Mutating a nanobody against an Ignisphaera RNA-binding protein

A largely helical surface of aromatic and aliphatic side chains, with a few polar groups among them, poses a problem of fit: a binder must cover the oily parts without leaving polar groups buried and unpaired. Here that surface belongs to an RNA-binding protein from Ignisphaera, possibly one domain of it.

Target sequence: MTCKDPEVYVGKKFFMRYVLAVLYKFYIEKCNRVKLRALGKNISKAVKTATSLEYLAQELIVSNIDIGTVAFVSEGHIRYVSSIDIEISNKNFIP

Starting nanobody: QVQLVESGGGVVQPGRSLRLSCAASGSISDFFTIGWYRQAPGKQRELVASIIIALNVTNYADSVKGRFTISRDNSKNTMYLQMNSLKPEDTAVYYCYAIKFVRSPSGDDGFVRYWGQGTQVTVSS

Modelled complex:
């Protein structure tokens, strides 16, 4: 398999589902980097997913963290939600 | 408590084979990851081989690919490392390990790593 869409969106499911999704992308889809993305209340779960991955696999590291704000319209109002993008990389393929 | 016990280490000539075993005190199908690390004198402990149980994915260090094979027998709660074409650079203490997901009443769920005591493998003329 080749790496397609190296992103995992962290939502309401148990964090283990996201850990397994990222591991699948690295070891079965052969991705060299995977981006975890989360909004609002799911940010804590994204961080837990990322730190768990570093614990589980010695070659996987958090290589970048980008925080920000996403705006969207809800019920006629603009709402602002915190965001995080966490990049997980295989350190054997980082130049 | 998880207990892991290695066996099968020894002294062998280059080019020979050894098979390491690691018996677990509980069911190895309940682990998240199982595998082998090694540590040579004065070196850091390094991953040799692993199995991610839920995905049935095996991983090998580049230095052992094609020579070493990790396997398991769930009915015996035992994992194995078949080491072929041994080289002097394979000399190390070999540790089996397992990672288990542990739930906590406080909600601090996480992964815990367990180590065996190690078995010496020496590849020497």

Every structure and outcome here comes from prediction, and no affinity has been measured. Numbering runs sequentially along each chain, without an antibody scheme. Mutations are always in the binder, and each mutant is made from and compared with the working design, the best so far.

The first mutant, D109E, leaves predicted affinity about the same. This CDR3 residue keeps its backbone hydrogen bond to target K48, and the longer glutamate reaches target F15 to no evident benefit. The starting design stays.

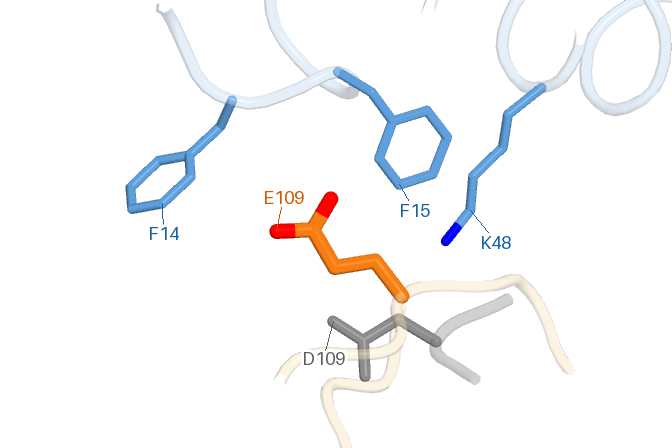
D109E near target F14, F15 and K48, with the old side chain gray, the new one orange and target residues blue. Each close-up shows one of several predicted models, with close polar atoms joined by dashes; a bond that most other predictions lack is treated as absent in the text.

With F31L and D109F, predicted affinity increases, and both enter the working design. Position 31 in CDR1 has no stable contact before or after. F109 keeps the backbone bond and lies against target F14 and F15. Binder Y37 gains packing against target Q58, while binder I52, A54 and R103 lose contacts. Burying aromatic surface plausibly helps, though neither mutation is tested alone.

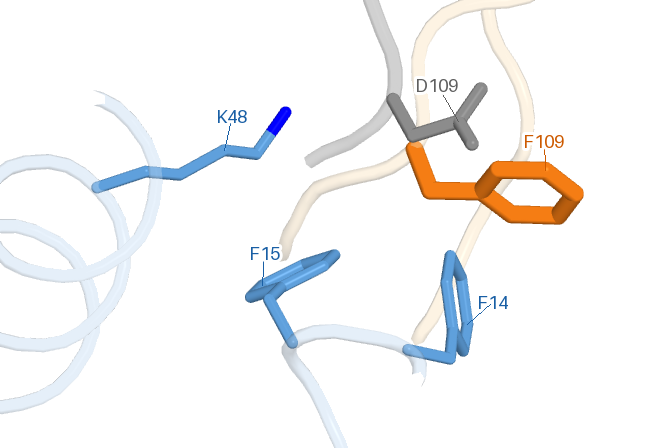
D109F beside target F14, F15 and K48.

L55P with V112I is predicted to be very harmful. Binder L55 in CDR2 had rested on target L23 and Y24, while V112 only grazed target Y55. The mutant cannot be placed reliably, so distortion of the loop by proline is only a guess.

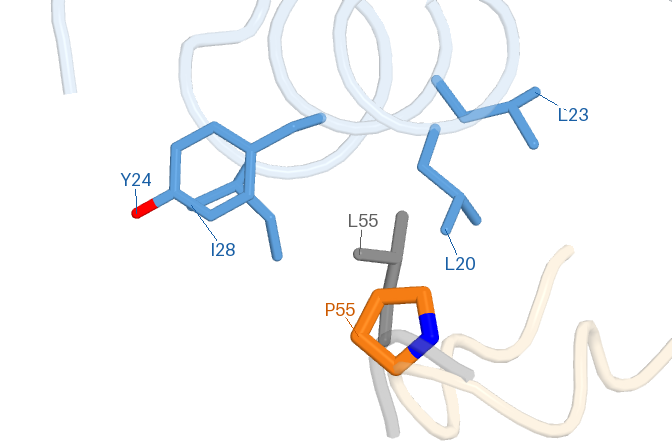
L55P with target L20, L23, Y24 and I28.

Computed binding goes down sharply with G110L and F111Y. In CDR3, F111 had spanned target F15, M16, S52, Y55 and L56, but tyrosine retains only S52 and Y55. Its hydroxyl may be costly to bury, or leucine at 110, which makes no lasting contact, may strain a loop that needs glycine's flexibility.

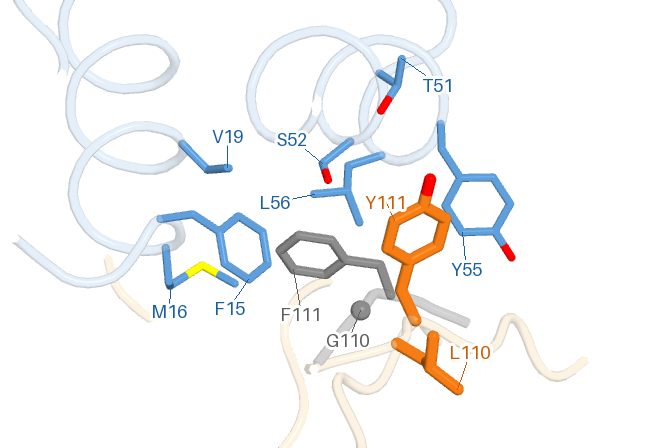
G110L and F111Y among target F15, M16, S52, Y55 and L56.

The mutant with F32V and F109T is expected to be a weaker binder. In CDR1, F32 had touched target M16, L20, L23 and L56, whereas valine reaches only L56. T109 keeps its predecessor's partners and adds a hydrogen bond to target K48, apparently too little to offset the removal of both rings.

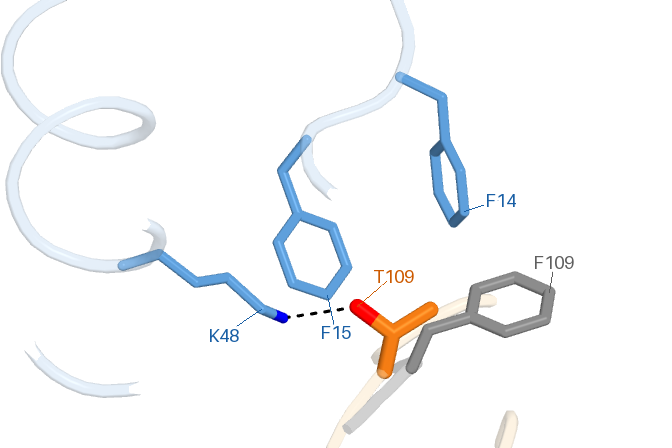
F109T beside target F14, F15 and K48.

Predicted affinity decreases with L55F. The ring adds target L20 to leucine's contacts with L23 and Y24, but nearby binder V57 loses target I28. Extra bulk may displace a neighbour, so touching more of the target need not mean fitting it better.

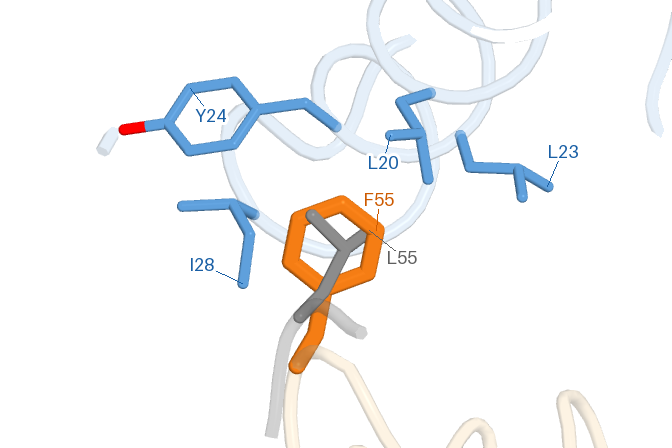
L55F against target L20, L23, Y24 and I28.

L55D and F101L together send computed binding far down. Aspartate lets go of target L23 and Y24, as might be expected of a charge facing a nonpolar patch. In CDR3, position 101 keeps target M16 but loses F14 and F15, and binder Y37 loses its hydrogen bond to target Q58.

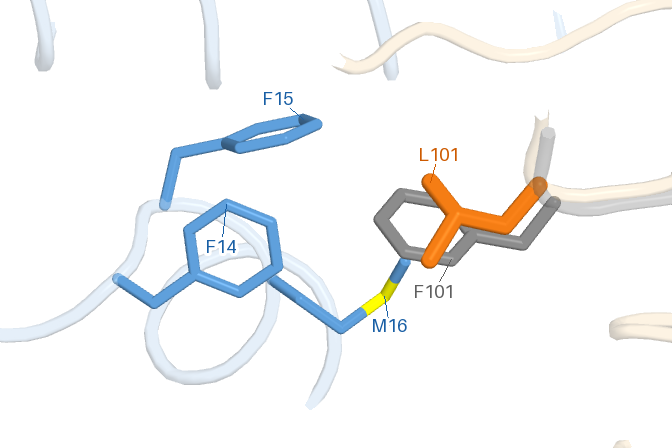
F101L near target F14, F15 and M16.

Pairing F32V with F101L is predicted to be helpful, and this becomes the working design. V32 holds target M16 and L56, while L101 preserves contact with target F14, F15 and M16. Binder I52 and A54 pick up target L23 and L20, which F32 had covered. Both mutations appeared earlier in losing pairs, so a pair's result cannot simply be assigned to each member. Together, the smaller side chains may let CDR2 settle closer.

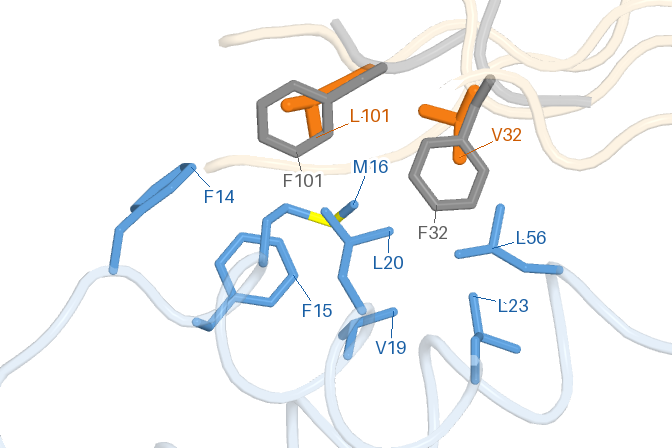
F32V and F101L with target F14, F15, M16, L20, L23 and L56.

A54V with F109R gives a large decrease in predicted affinity. Position 54 still meets target L20, and 109 still meets target F14, F15 and K48, although binder V32 loses target M16. The contacts hardly explain so large a drop; crowding by valine and partial burial of arginine's charge are both possible.

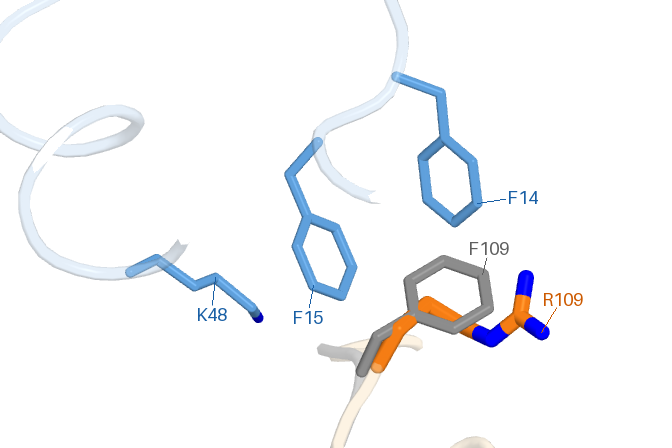
F109R beside target F14, F15 and K48.

V112G is predicted to be harmless but brings no gain and is not kept. Either residue only brushes target Y55, suggesting that this side chain contributes little to the interface.

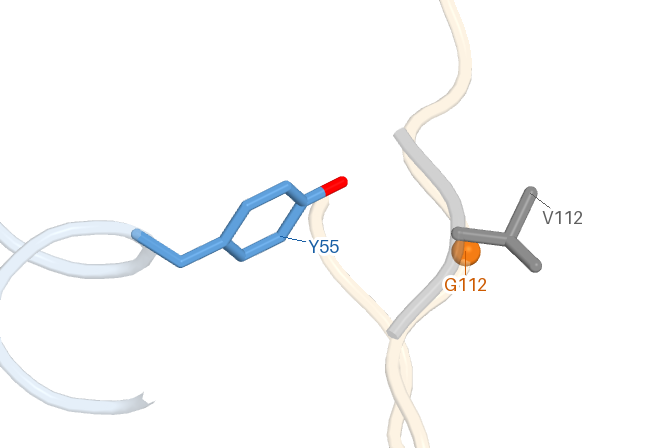
V112G near target Y55.

Computed binding goes up with N59V, which joins the working design. This CDR2 position lies against target Y27 before and after. The likely difference is chemical: valine offers the ring a nonpolar surface, whereas asparagine's amide must shed favorable contacts with water to sit there.

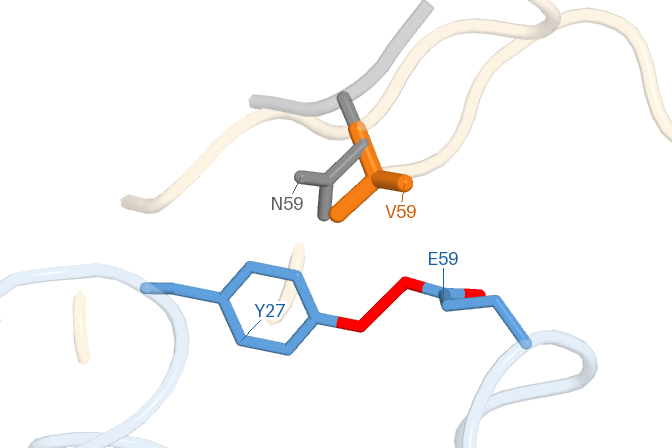
N59V near target Y27 and E59.

I99L makes no appreciable difference to predicted affinity and is set aside. Both isomers touch target Y55 and L56 from CDR3. Elsewhere, binder L55 gains target L20, while binder V32 loses target M16 and binder R113 loses a hydrogen bond, shifts that may roughly cancel.

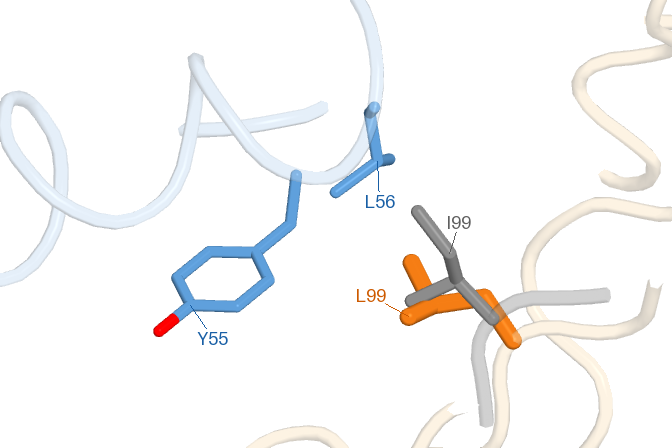
I99L against target Y55 and L56.

F109L plus F111L is expected to make a weaker binder. Each leucine keeps most of the old contacts, but both lose target F15. Broad rings seem better able to cover that residue, though the pair does not show which position matters more.

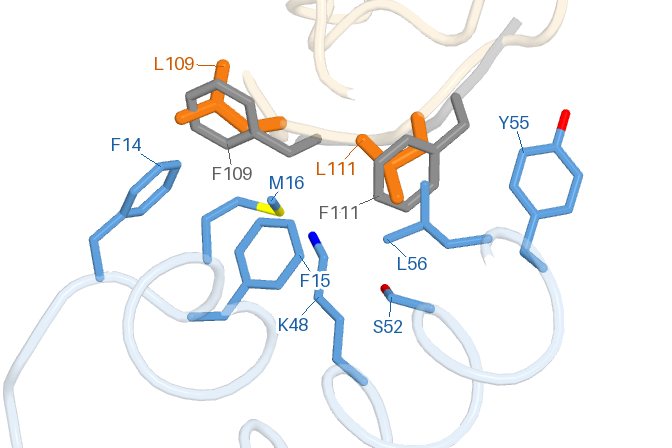
F109L and F111L among target F14, F15, M16, K48, S52, Y55 and L56.

With L55Q alone, predicted affinity decreases steeply. Glutamine keeps target Y24, touches L20 and hydrogen bonds to its backbone, but gives up L23. The new bond apparently cannot repay the cost of putting an amide where leucine had fitted among hydrophobic side chains.

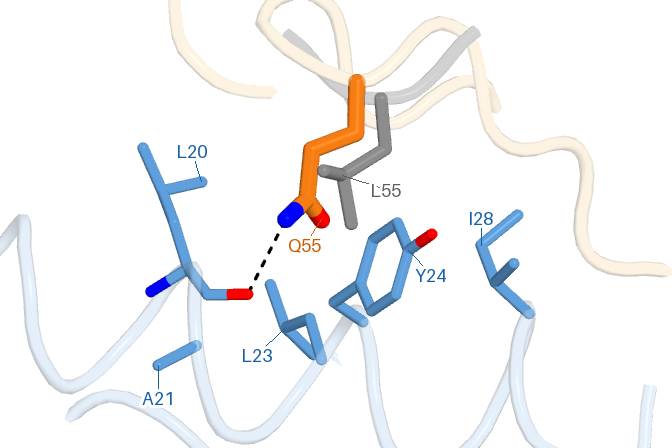
L55Q with target L20, L23, Y24 and I28.

V57D and R113E are predicted to be very harmful together. V57 in CDR2 had covered target Y27 and I28, and R113 in CDR3 had hydrogen bonded to the backbone of target Y55. A carboxylate seems ill suited to either role, but no dependable model of this complex emerges to show what happens.

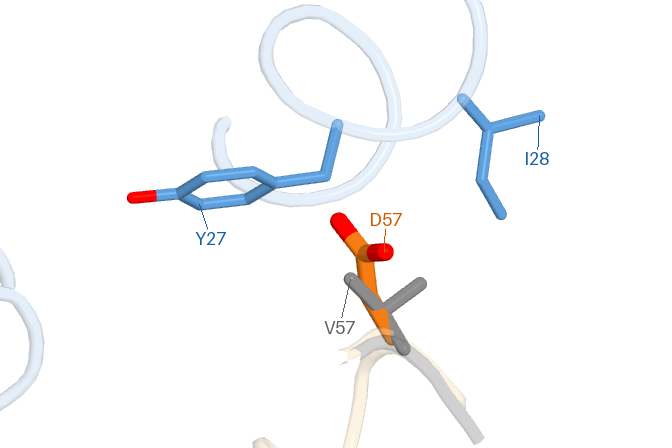
V57D near target Y27 and I28, with the mutant laid onto the earlier design's pose.

For T33M with L55H, computed binding goes down. Methionine turns a glancing contact with target L56 into a full one, while binder V32 loses its own contact there. Histidine behaves like glutamine, bonding to the backbone of target L20 and abandoning L23, which again suggests that polar groups suit this spot poorly.

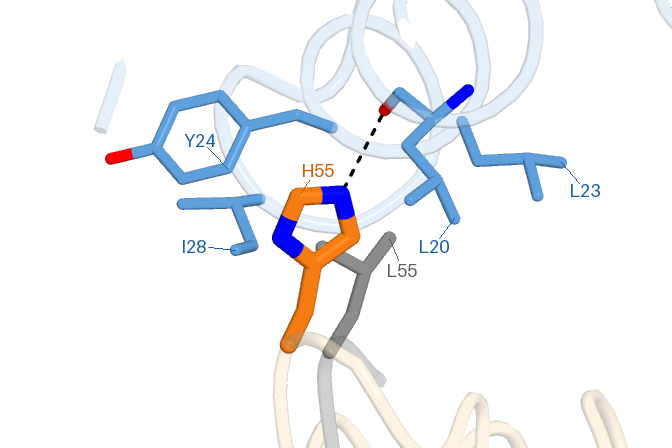
L55H with target L20, L23, Y24 and I28.

V32P decreases predicted affinity. Proline retains target L56, but both it and binder L101 lose target M16. Its constrained backbone may alter how CDR1 and CDR3 close around that methionine.

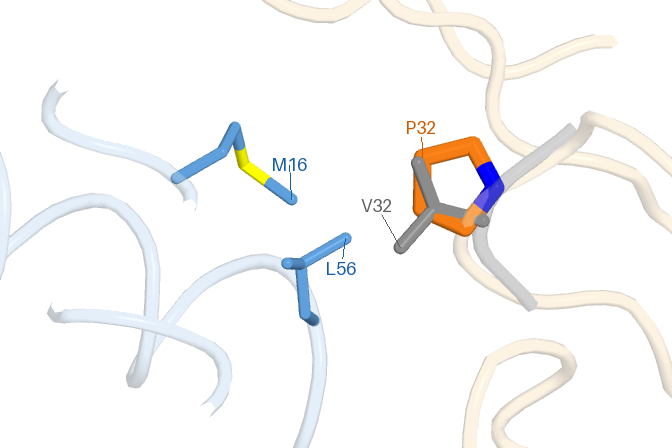
V32P near target M16 and L56.

The mutant carrying V59N and L101F is expected to be a much weaker binder. The restored residues keep the same partners, target Y27 for 59 and target F14, F15 and M16 for 101, while binder V32 loses M16. Undoing the gain from N59V probably accounts for some of the drop, and the larger ring may add to it.

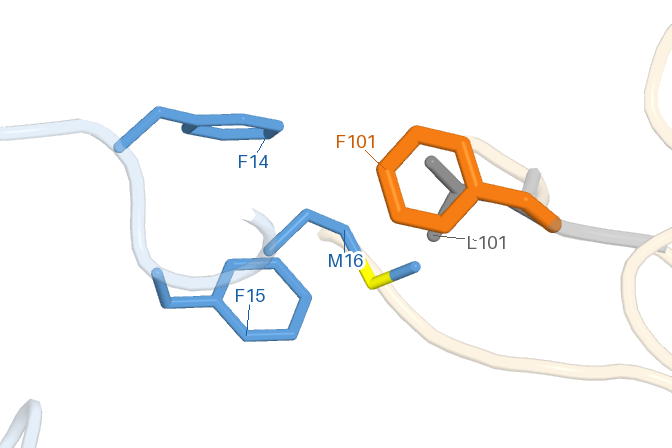
L101F near target F14, F15 and M16.

T33I with R113T increases predicted affinity, and both are kept. Isoleucine rests against target L56, which threonine had scarcely reached. T113 hydrogen bonds to target Y55 in place of arginine's bond to that residue's backbone. Fuller nonpolar coverage or a shorter, less flexible hydrogen-bonding partner could be responsible.

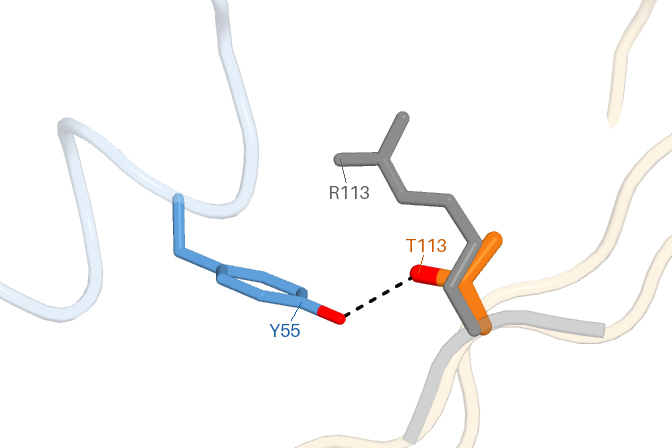
R113T beside target Y55.

This last working design is the best overall, carrying F31L, F32V, T33I, N59V, F101L, D109F and R113T. Its interface is modelled with confidence, and its predicted binding is far stronger than that of the start.

Final nanobody: QVQLVESGGGVVQPGRSLRLSCAASGSISDLVIIGWYRQAPGKQRELVASIIIALNVTVYADSVKGRFTISRDNSKNTMYLQMNSLKPEDTAVYYCYAIKLVRSPSGDFGFVTYWGQGTQVTVSS

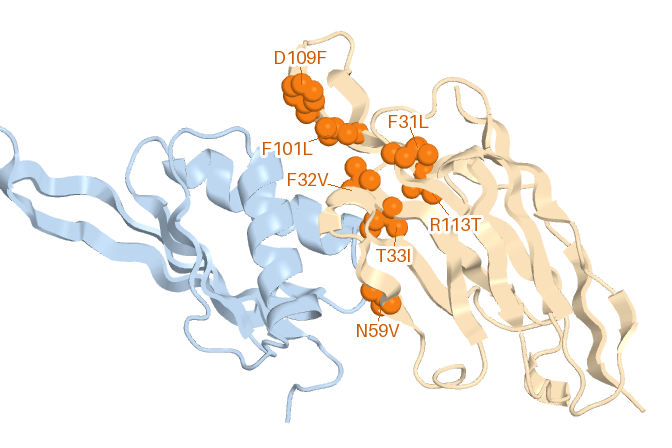
The final complex, with the target pale blue, the binder pale orange and side chains that differ from the start as orange spheres.

The predictions favor a mostly hydrophobic binder with carefully sized side chains. In CDR3, they favor phenylalanine at 109 and 111 and leucine at 101 around target F14, F15 and M16, with F111 extending to target Y55 and L56. Aliphatic residues at binder 32, 33 and 99 also gather around L56. In CDR2, they favor leucine at 55 against target L23 and Y24, and valine at 57 and 59 along target Y27. Hydrogen bonds from binder Y37, T113 and the backbone at 109, to target Q58, Y55 and K48 respectively, complete the interface.

The predictions disfavor polar or bulkier residues at binder 55 and proline at 32. Paired mutations also warn, less directly, against proline at 55, acidic residues at 55, 57 or 113, and replacing the phenylalanines at 109 and 111. On this surface, an added hydrogen bond is not expected to make up for lost nonpolar fit.